# An antibody Fv against 3-hydroxyisobutyrate dehydrogenase

The starting design was an antibody Fv modelled across the helices and adjoining loops of 3-hydroxyisobutyrate dehydrogenase from Leotiomyceta, possibly a single domain of the enzyme. All structures and binding effects here were model predictions, and experiments might show otherwise.

Target sequence: MLGLSEAMLLGKRLGVDPQVLADIINNSTGRCWSSEINHPVPGVKARDSSPPAHRNYEGGFVTKLAHKDLALAVSAAKEANVPLAVARCVEETYRPLAKSKEFGDRDFSVIYEALDSLGFTGQSSKL

Starting design: VH: QVQLVQSGAEVKKPGASVKVSCKASGYTLTYDHMNWVRQAPRQGLEWMGMISSSGGFKRYAQKFKDRVTMTRDTSTSTVYMELSSLRSEDTAVYYCARKDSSSDYGALDYWGQGTLVTVSS VL: DIVMTQTPLSLSVTPGQPASISCRSSESDGGFLGSIFYYWYLHKPGQPPQLLIYLVSNRASGVPDRFSGSGSGTDFTLKISRVEAEDVGVYYCMQNDLSSITFGGGTKVEIK

Binder residues carry H: for the heavy chain or L: for the light chain, numbered sequentially along each. Target residues have no prefix.

In CDR-H2, H:Phe57 lay among Tyr57, Phe103, Arg106, Val110 and Glu113. H:Tyr31, H:Ser53 and H:Ser101 engaged the helix bearing Lys12 and Arg13, while H:His33 and H:Lys99 hydrogen-bonded to the backbone of Asp116 and Ser117, respectively. L:Phe32, L:Leu33 and L:Leu98 covered a largely nonpolar helical surface around Leu118. Each round mutated the best design so far, called the parent sequence.

## CDR-H2 and the edge of CDR-L1

In round 1, H:F57S with H:K99V decreased the binder's predicted affinity. Serine removed the ring that had rested between Tyr57 and Phe103, and valine could not supply lysine's hydrogen bond to the Ser117 backbone. Either loss could have mattered, but the variant could not be placed reliably on the target. The parent sequence was retained.

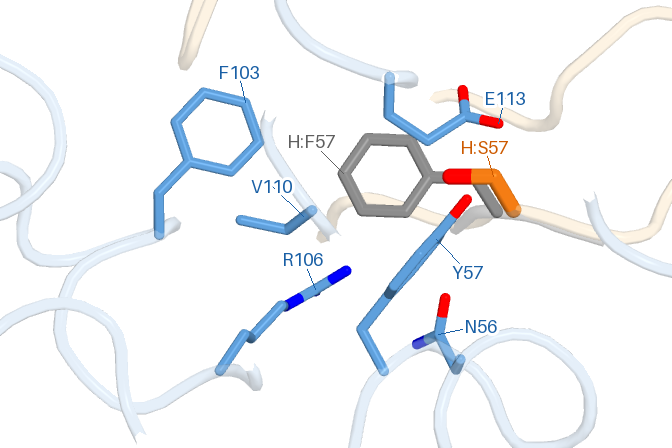
H:F57S is shown near Tyr57, Phe103 and Arg106, with the old side chain gray, the new one orange and target residues blue. Dashes in these pictures mark polar contacts in a single prediction; some don't hold up in repeat predictions, and the text doesn't count them.

Round 2 introduced L:F37N, and the modelled hold on the target became tighter. Phenylalanine had made no lasting contact, whereas asparagine lay against Gly119 and hydrogen-bonded to its backbone, which glycine leaves accessible to a small amide. The pose also shifted: H:Asp104 formed a backbone hydrogen bond with Phe120 and L:Leu98 reached Pro96, although H:Lys99 lost its Ser117 bond and approached the like-charged Arg13. The benefit may therefore have extended beyond the new amide. L:F37N was carried forward.

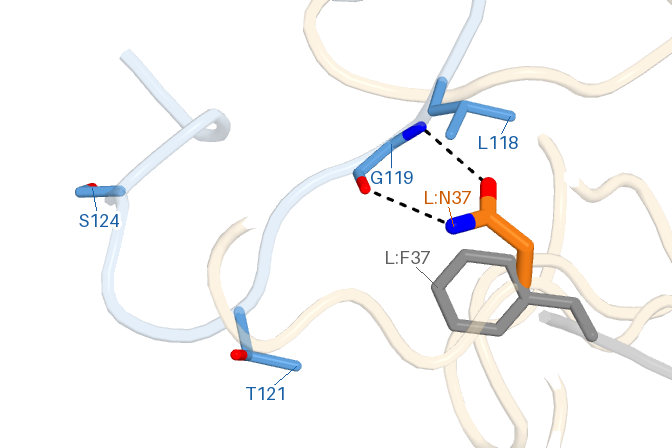
L:F37N is shown with Leu118, Gly119, Thr121 and Ser124.

In round 3, the complex bearing H:G56A and H:Y105D was predicted to be about as tight as that of the parent sequence. Alanine settled against Pro42, which glycine had only grazed, and position 105 traded a faint contact with Gly119 for one with Phe120. Another shift in pose restored the H:Lys99 bond to Ser117 but broke the H:Asp104 bond to Phe120, so gains and losses may have cancelled. Neither mutation was kept.

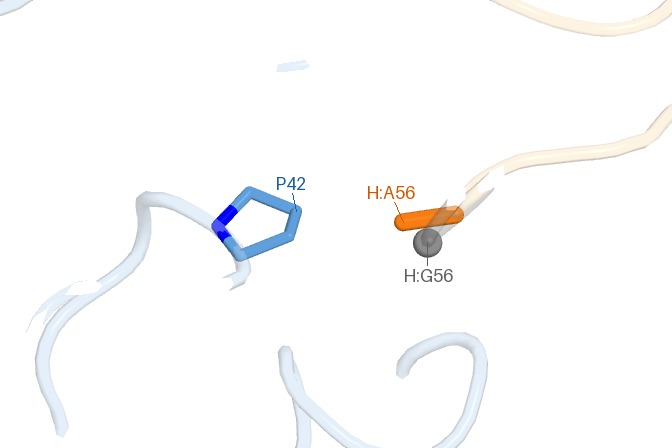
H:G56A is shown beside Pro42.

## The CDR3 loops

Under H:S102Y and L:N96W, in round 4, computed affinity went down. H:Ser102 had skirted Arg13 and L:Asn96 had rested on Leu118. Both replacements were much bulkier and may have crowded the interface, but no dependable pose emerged to confirm this. Both were discarded.

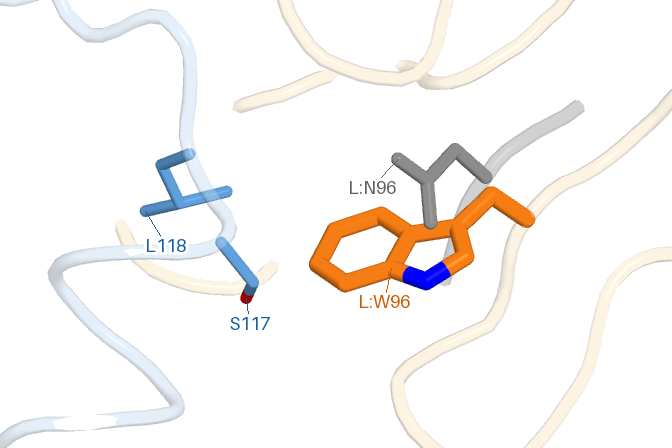
L:N96W is shown with Ser117 and Leu118.

Round 5 tested H:D104P, which seemed not to matter for predicted binding. Proline preserved the backbone-to-backbone hydrogen bond with Phe120, suggesting that this position worked through its main chain and had little need of a carboxylate. L:Ser99 gained a bond to Ser100 without evident benefit, and the parent sequence stood.

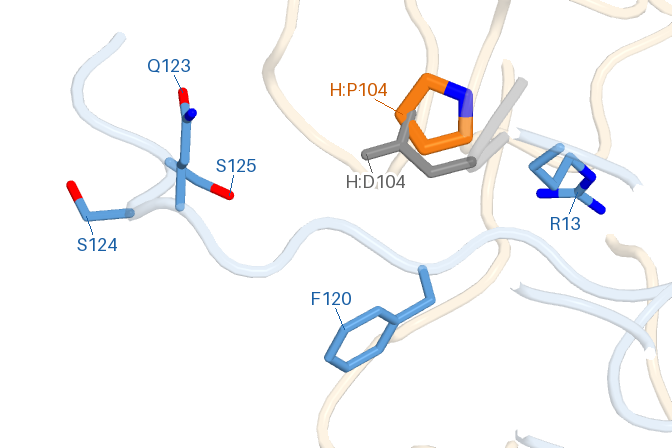
H:D104P is shown with Arg13, Phe120 and Ser125.

## Around Asp116, Leu118 and Phe120

In round 6, H:S101T, L:S35Q and L:N37Y together left predicted affinity essentially unaltered. H:Thr101 lost serine's backbone bond to Arg13, and L:Gln35 found no stable partner where serine had skimmed the Gly119 to Thr121 loop. L:Tyr37 exchanged the Gly119 hydrogen bond for packing against Leu118. New contacts elsewhere, including H:Tyr105 against Phe120, may have offset the losses. The set was not adopted.

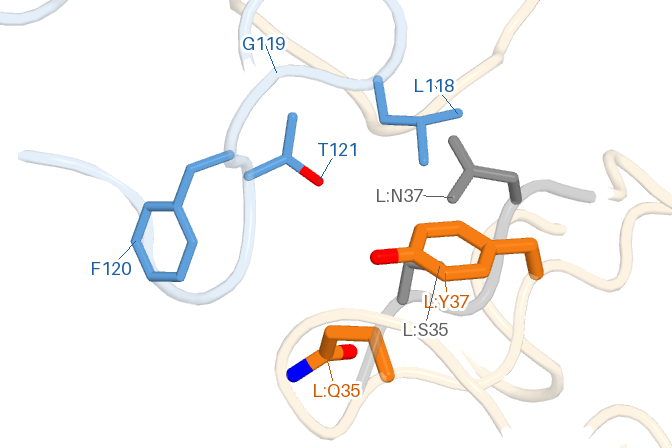
L:N37Y and L:S35Q are shown along Leu118, Gly119, Phe120 and Thr121.

Round 7 combined L:S35Q and L:N37Y with L:D97S, and the predicted hold was tighter. This time glutamine lay against Phe120, while tyrosine both covered Leu118 and hydrogen-bonded to its backbone, a pairing suited to a ring with a polar tip. H:Lys99 regained its Ser117 bond as H:Asp104 lost its bond to Phe120. Position 97 only brushed Leu118 before and after. The contrast with round 6 could have come from removing that aspartate, retaining H:Ser101, or both. All three mutations entered the parent sequence.

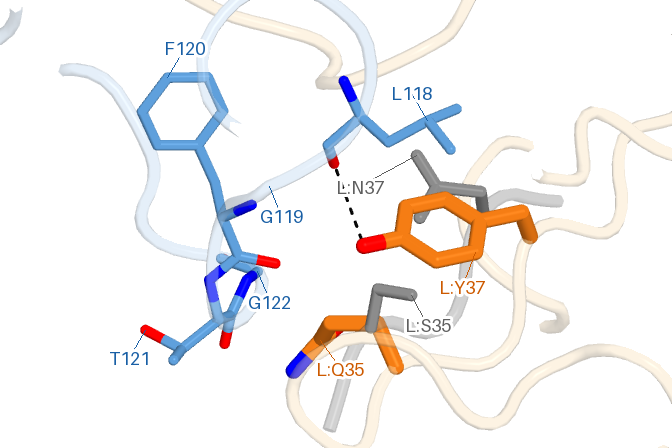
L:S35Q and L:N37Y are shown beside the stretch from Leu118 to Gly122.

In round 8, the complex bearing H:H33Y, L:Y37H and L:S99G was predicted to be looser. H:His33 had hydrogen-bonded to both the backbone and side chain of Asp116; the longer tyrosine still touched that residue but bonded to Glu113 instead. L:His37 kept little of tyrosine's contact with Leu118, and L:Gly99 was as marginal as the serine it replaced. Weaker engagement of Asp116 and Leu118 offered a plausible, though unseparated, explanation. The variant was dropped.

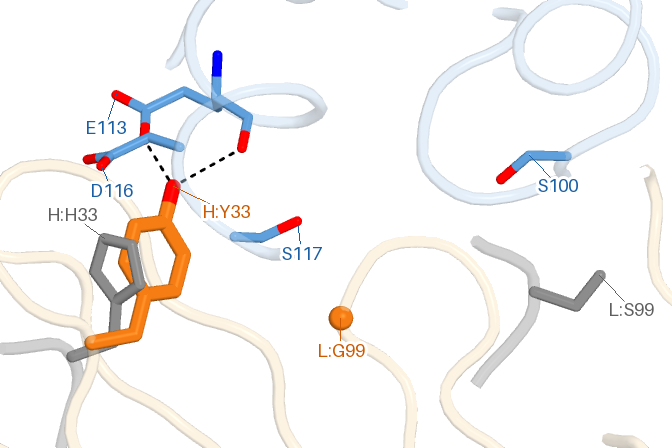
H:H33Y and L:S99G are shown with Ser100, Glu113, Asp116 and Ser117.

Under L:N96E, in round 9, predicted affinity went up. Asparagine by then scarcely reached Leu118, whereas glutamate packed against it, perhaps through its extra methylene. Elsewhere H:Arg59 formed a salt bridge with Glu102, so part of the benefit may have been indirect. The glutamate itself showed no charge pairing with the target. It was carried forward.

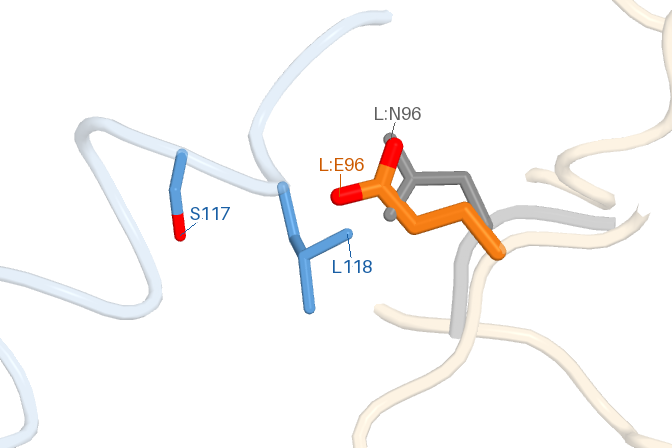
L:N96E is shown next to Ser117 and Leu118.

## CDR-H3 between Arg13 and Asp116

Round 10 paired H:S101T with H:G106L, to no apparent effect on modelled binding. Threonine kept the backbone bond to Arg13 but lost serine's hydrogen bond to Asp116. Leucine, despite its size, only grazed Ser117 and Phe120, adding little to glycine's faint contact. The parent sequence was unchanged.

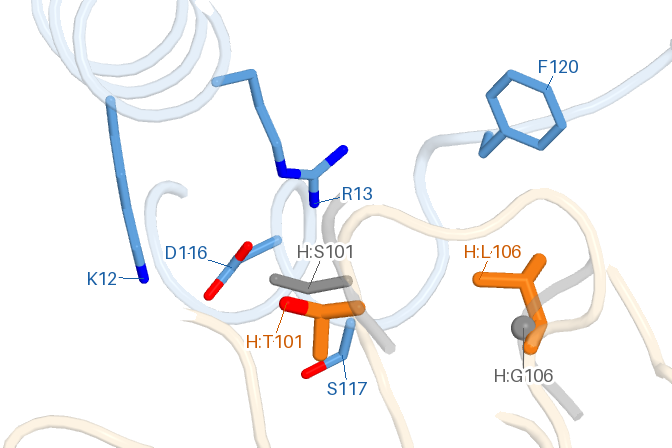
H:S101T and H:G106L are shown with Arg13, Asp116, Ser117 and Phe120.

In round 11, H:S101T with H:Y105M increased the binder's predicted affinity. Threonine again kept the Arg13 bond, and now packed against Asp116 where serine had hydrogen-bonded. Methionine lightly touched Thr121, much as tyrosine had touched Phe120. H:Tyr31 gained contact with Arg13, but had also done so in round 10. Since H:S101T had appeared in two neutral variants, the gain probably depended on methionine or on the combination, though the contacts did not show clearly how. Both were kept.

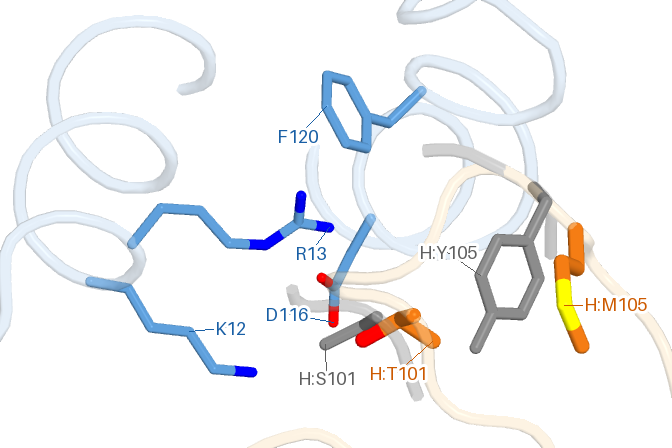
H:S101T and H:Y105M are shown with Lys12, Arg13, Asp116 and Phe120.

## Aromatic positions in CDR-H2 and CDR-L1

Under H:F57V alone, in round 12, computed affinity fell sharply. Phenylalanine had spanned Tyr57, Phe103, Val110 and Glu113, and with valine no trustworthy pose was found. Valine is nonpolar but short and branched, so hydrophobicity alone appeared insufficient. Together with round 1, this suggested a need for the ring's reach and flat surface. H:Phe57 stayed.

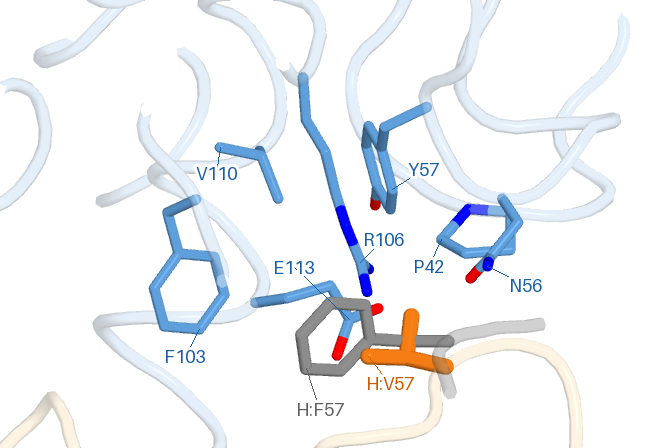
H:F57V is shown among Tyr57, Phe103, Arg106, Val110 and Glu113.

Round 13 brought L:Y37L and L:Y38F, and the expected hold was tighter. L:Tyr37 had been lying against Leu118 and Thr121, no longer hydrogen-bonded. Leucine met Leu118 and Phe120, a good chemical match for an aliphatic side chain. Position 38 had no persistent target contact in either form, although an indirect contribution could not be excluded. Both mutations joined the parent sequence.

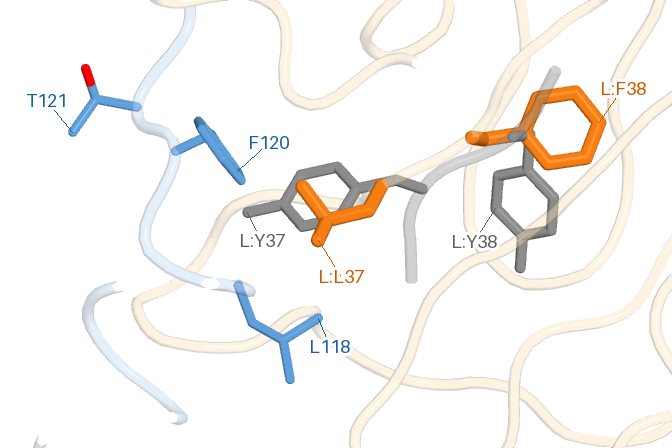
L:Y37L and L:Y38F are shown with Leu118, Phe120 and Thr121.

## Near Pro42, Asp116 and Glu102

In round 14, the complex bearing H:G56P, H:T101L and L:N58F was predicted to be far looser. In the parent sequence, H:Thr101 now hydrogen-bonded to Asp116 and touched Phe120. Leucine, lacking a hydroxyl, lost these interactions, though it kept the Arg13 bond and packed against Asp116 and Ser117. H:His33 also lost its Asp116 bond, possibly leaving the carboxylate covered but short of partners. Proline pressed closer to Pro42 than glycine had but may have strained its loop, while L:Phe58, like the asparagine before it, made no sustained contact. None was retained.

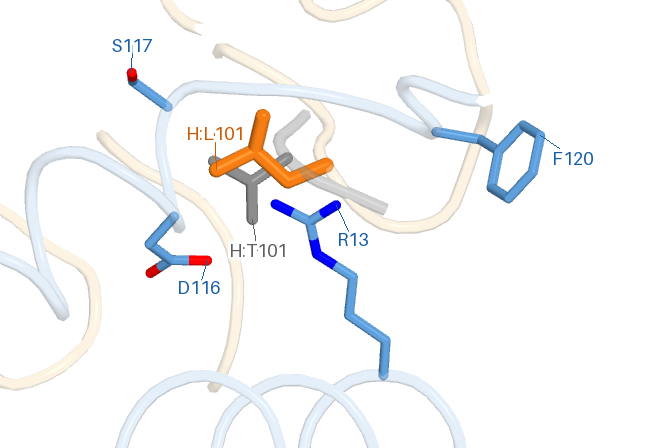
H:T101L is shown with Arg13, Asp116, Ser117 and Phe120.

Round 15 combined H:G56Q, H:R59L and L:Q35N, which seemed to hurt predicted binding severely. H:Leu59 still lay against Glu102 and Phe103 but could not reproduce arginine's salt bridge. The shorter L:Asn35 left Phe120 and Thr121 for Leu118 and a bond to the Gly122 backbone, and H:Lys99, H:Thr101 and L:Leu37 also lost their packing against Phe120. H:Gln56 gained contact with Pro42. New interactions elsewhere, including a salt bridge from H:Lys65 to Glu102, apparently did not compensate. No single mutation could be blamed, and the set was rejected.

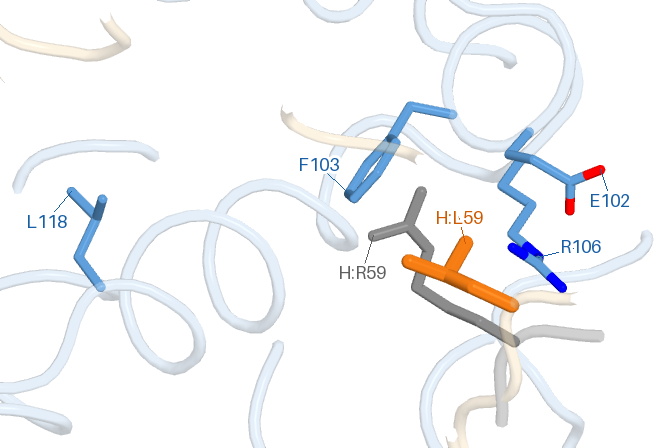
H:R59L is shown with Glu102, Phe103 and Arg106.

## The assembled interface

The best design emerged from round 13 and was predicted to bind far better than the start. It carried H:S101T, H:Y105M, L:S35Q, L:F37L, L:Y38F, L:N96E and L:D97S.

Final design: VH: QVQLVQSGAEVKKPGASVKVSCKASGYTLTYDHMNWVRQAPRQGLEWMGMISSSGGFKRYAQKFKDRVTMTRDTSTSTVYMELSSLRSEDTAVYYCARKDTSSDMGALDYWGQGTLVTVSS VL: DIVMTQTPLSLSVTPGQPASISCRSSESDGGFLGQILFYWYLHKPGQPPQLLIYLVSNRASGVPDRFSGSGSGTDFTLKISRVEAEDVGVYYCMQESLSSITFGGGTKVEIK

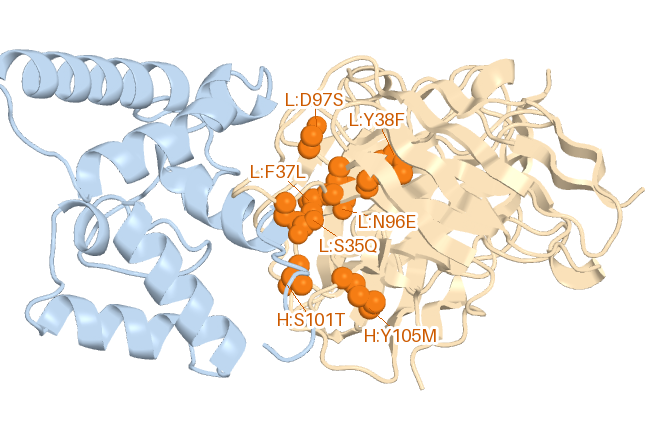
The whole final complex is shown with the target pale blue, the binder pale orange and side chains that differ from the start as orange spheres.

The predictions favored a large aromatic side chain at H:57, set against Tyr57 and Phe103, and a nonpolar light-chain surface over Leu97 and Leu118. L:Phe32 and L:Leu98 supplied that surface, while H:Tyr31 and H:Ser53 held Lys12, although none of these four was tested by mutation. At L:37, the favored residues engaged the stretch from Leu118 to Phe120, through either a backbone hydrogen bond or close packing. The best combination placed leucine there, glutamine at L:35 and glutamate at L:96.

At the target's acidic residues, the predictions favored polar partners: histidine at H:33 and a small hydroxyl residue at H:101 for Asp116, and arginine at H:59 for Glu102. The clearest change to avoid was shrinking H:Phe57. Evidence from combined mutations also argued against removing those polar partners, giving up the packing around Phe120, or placing bulky aromatics at H:102 and L:96 together.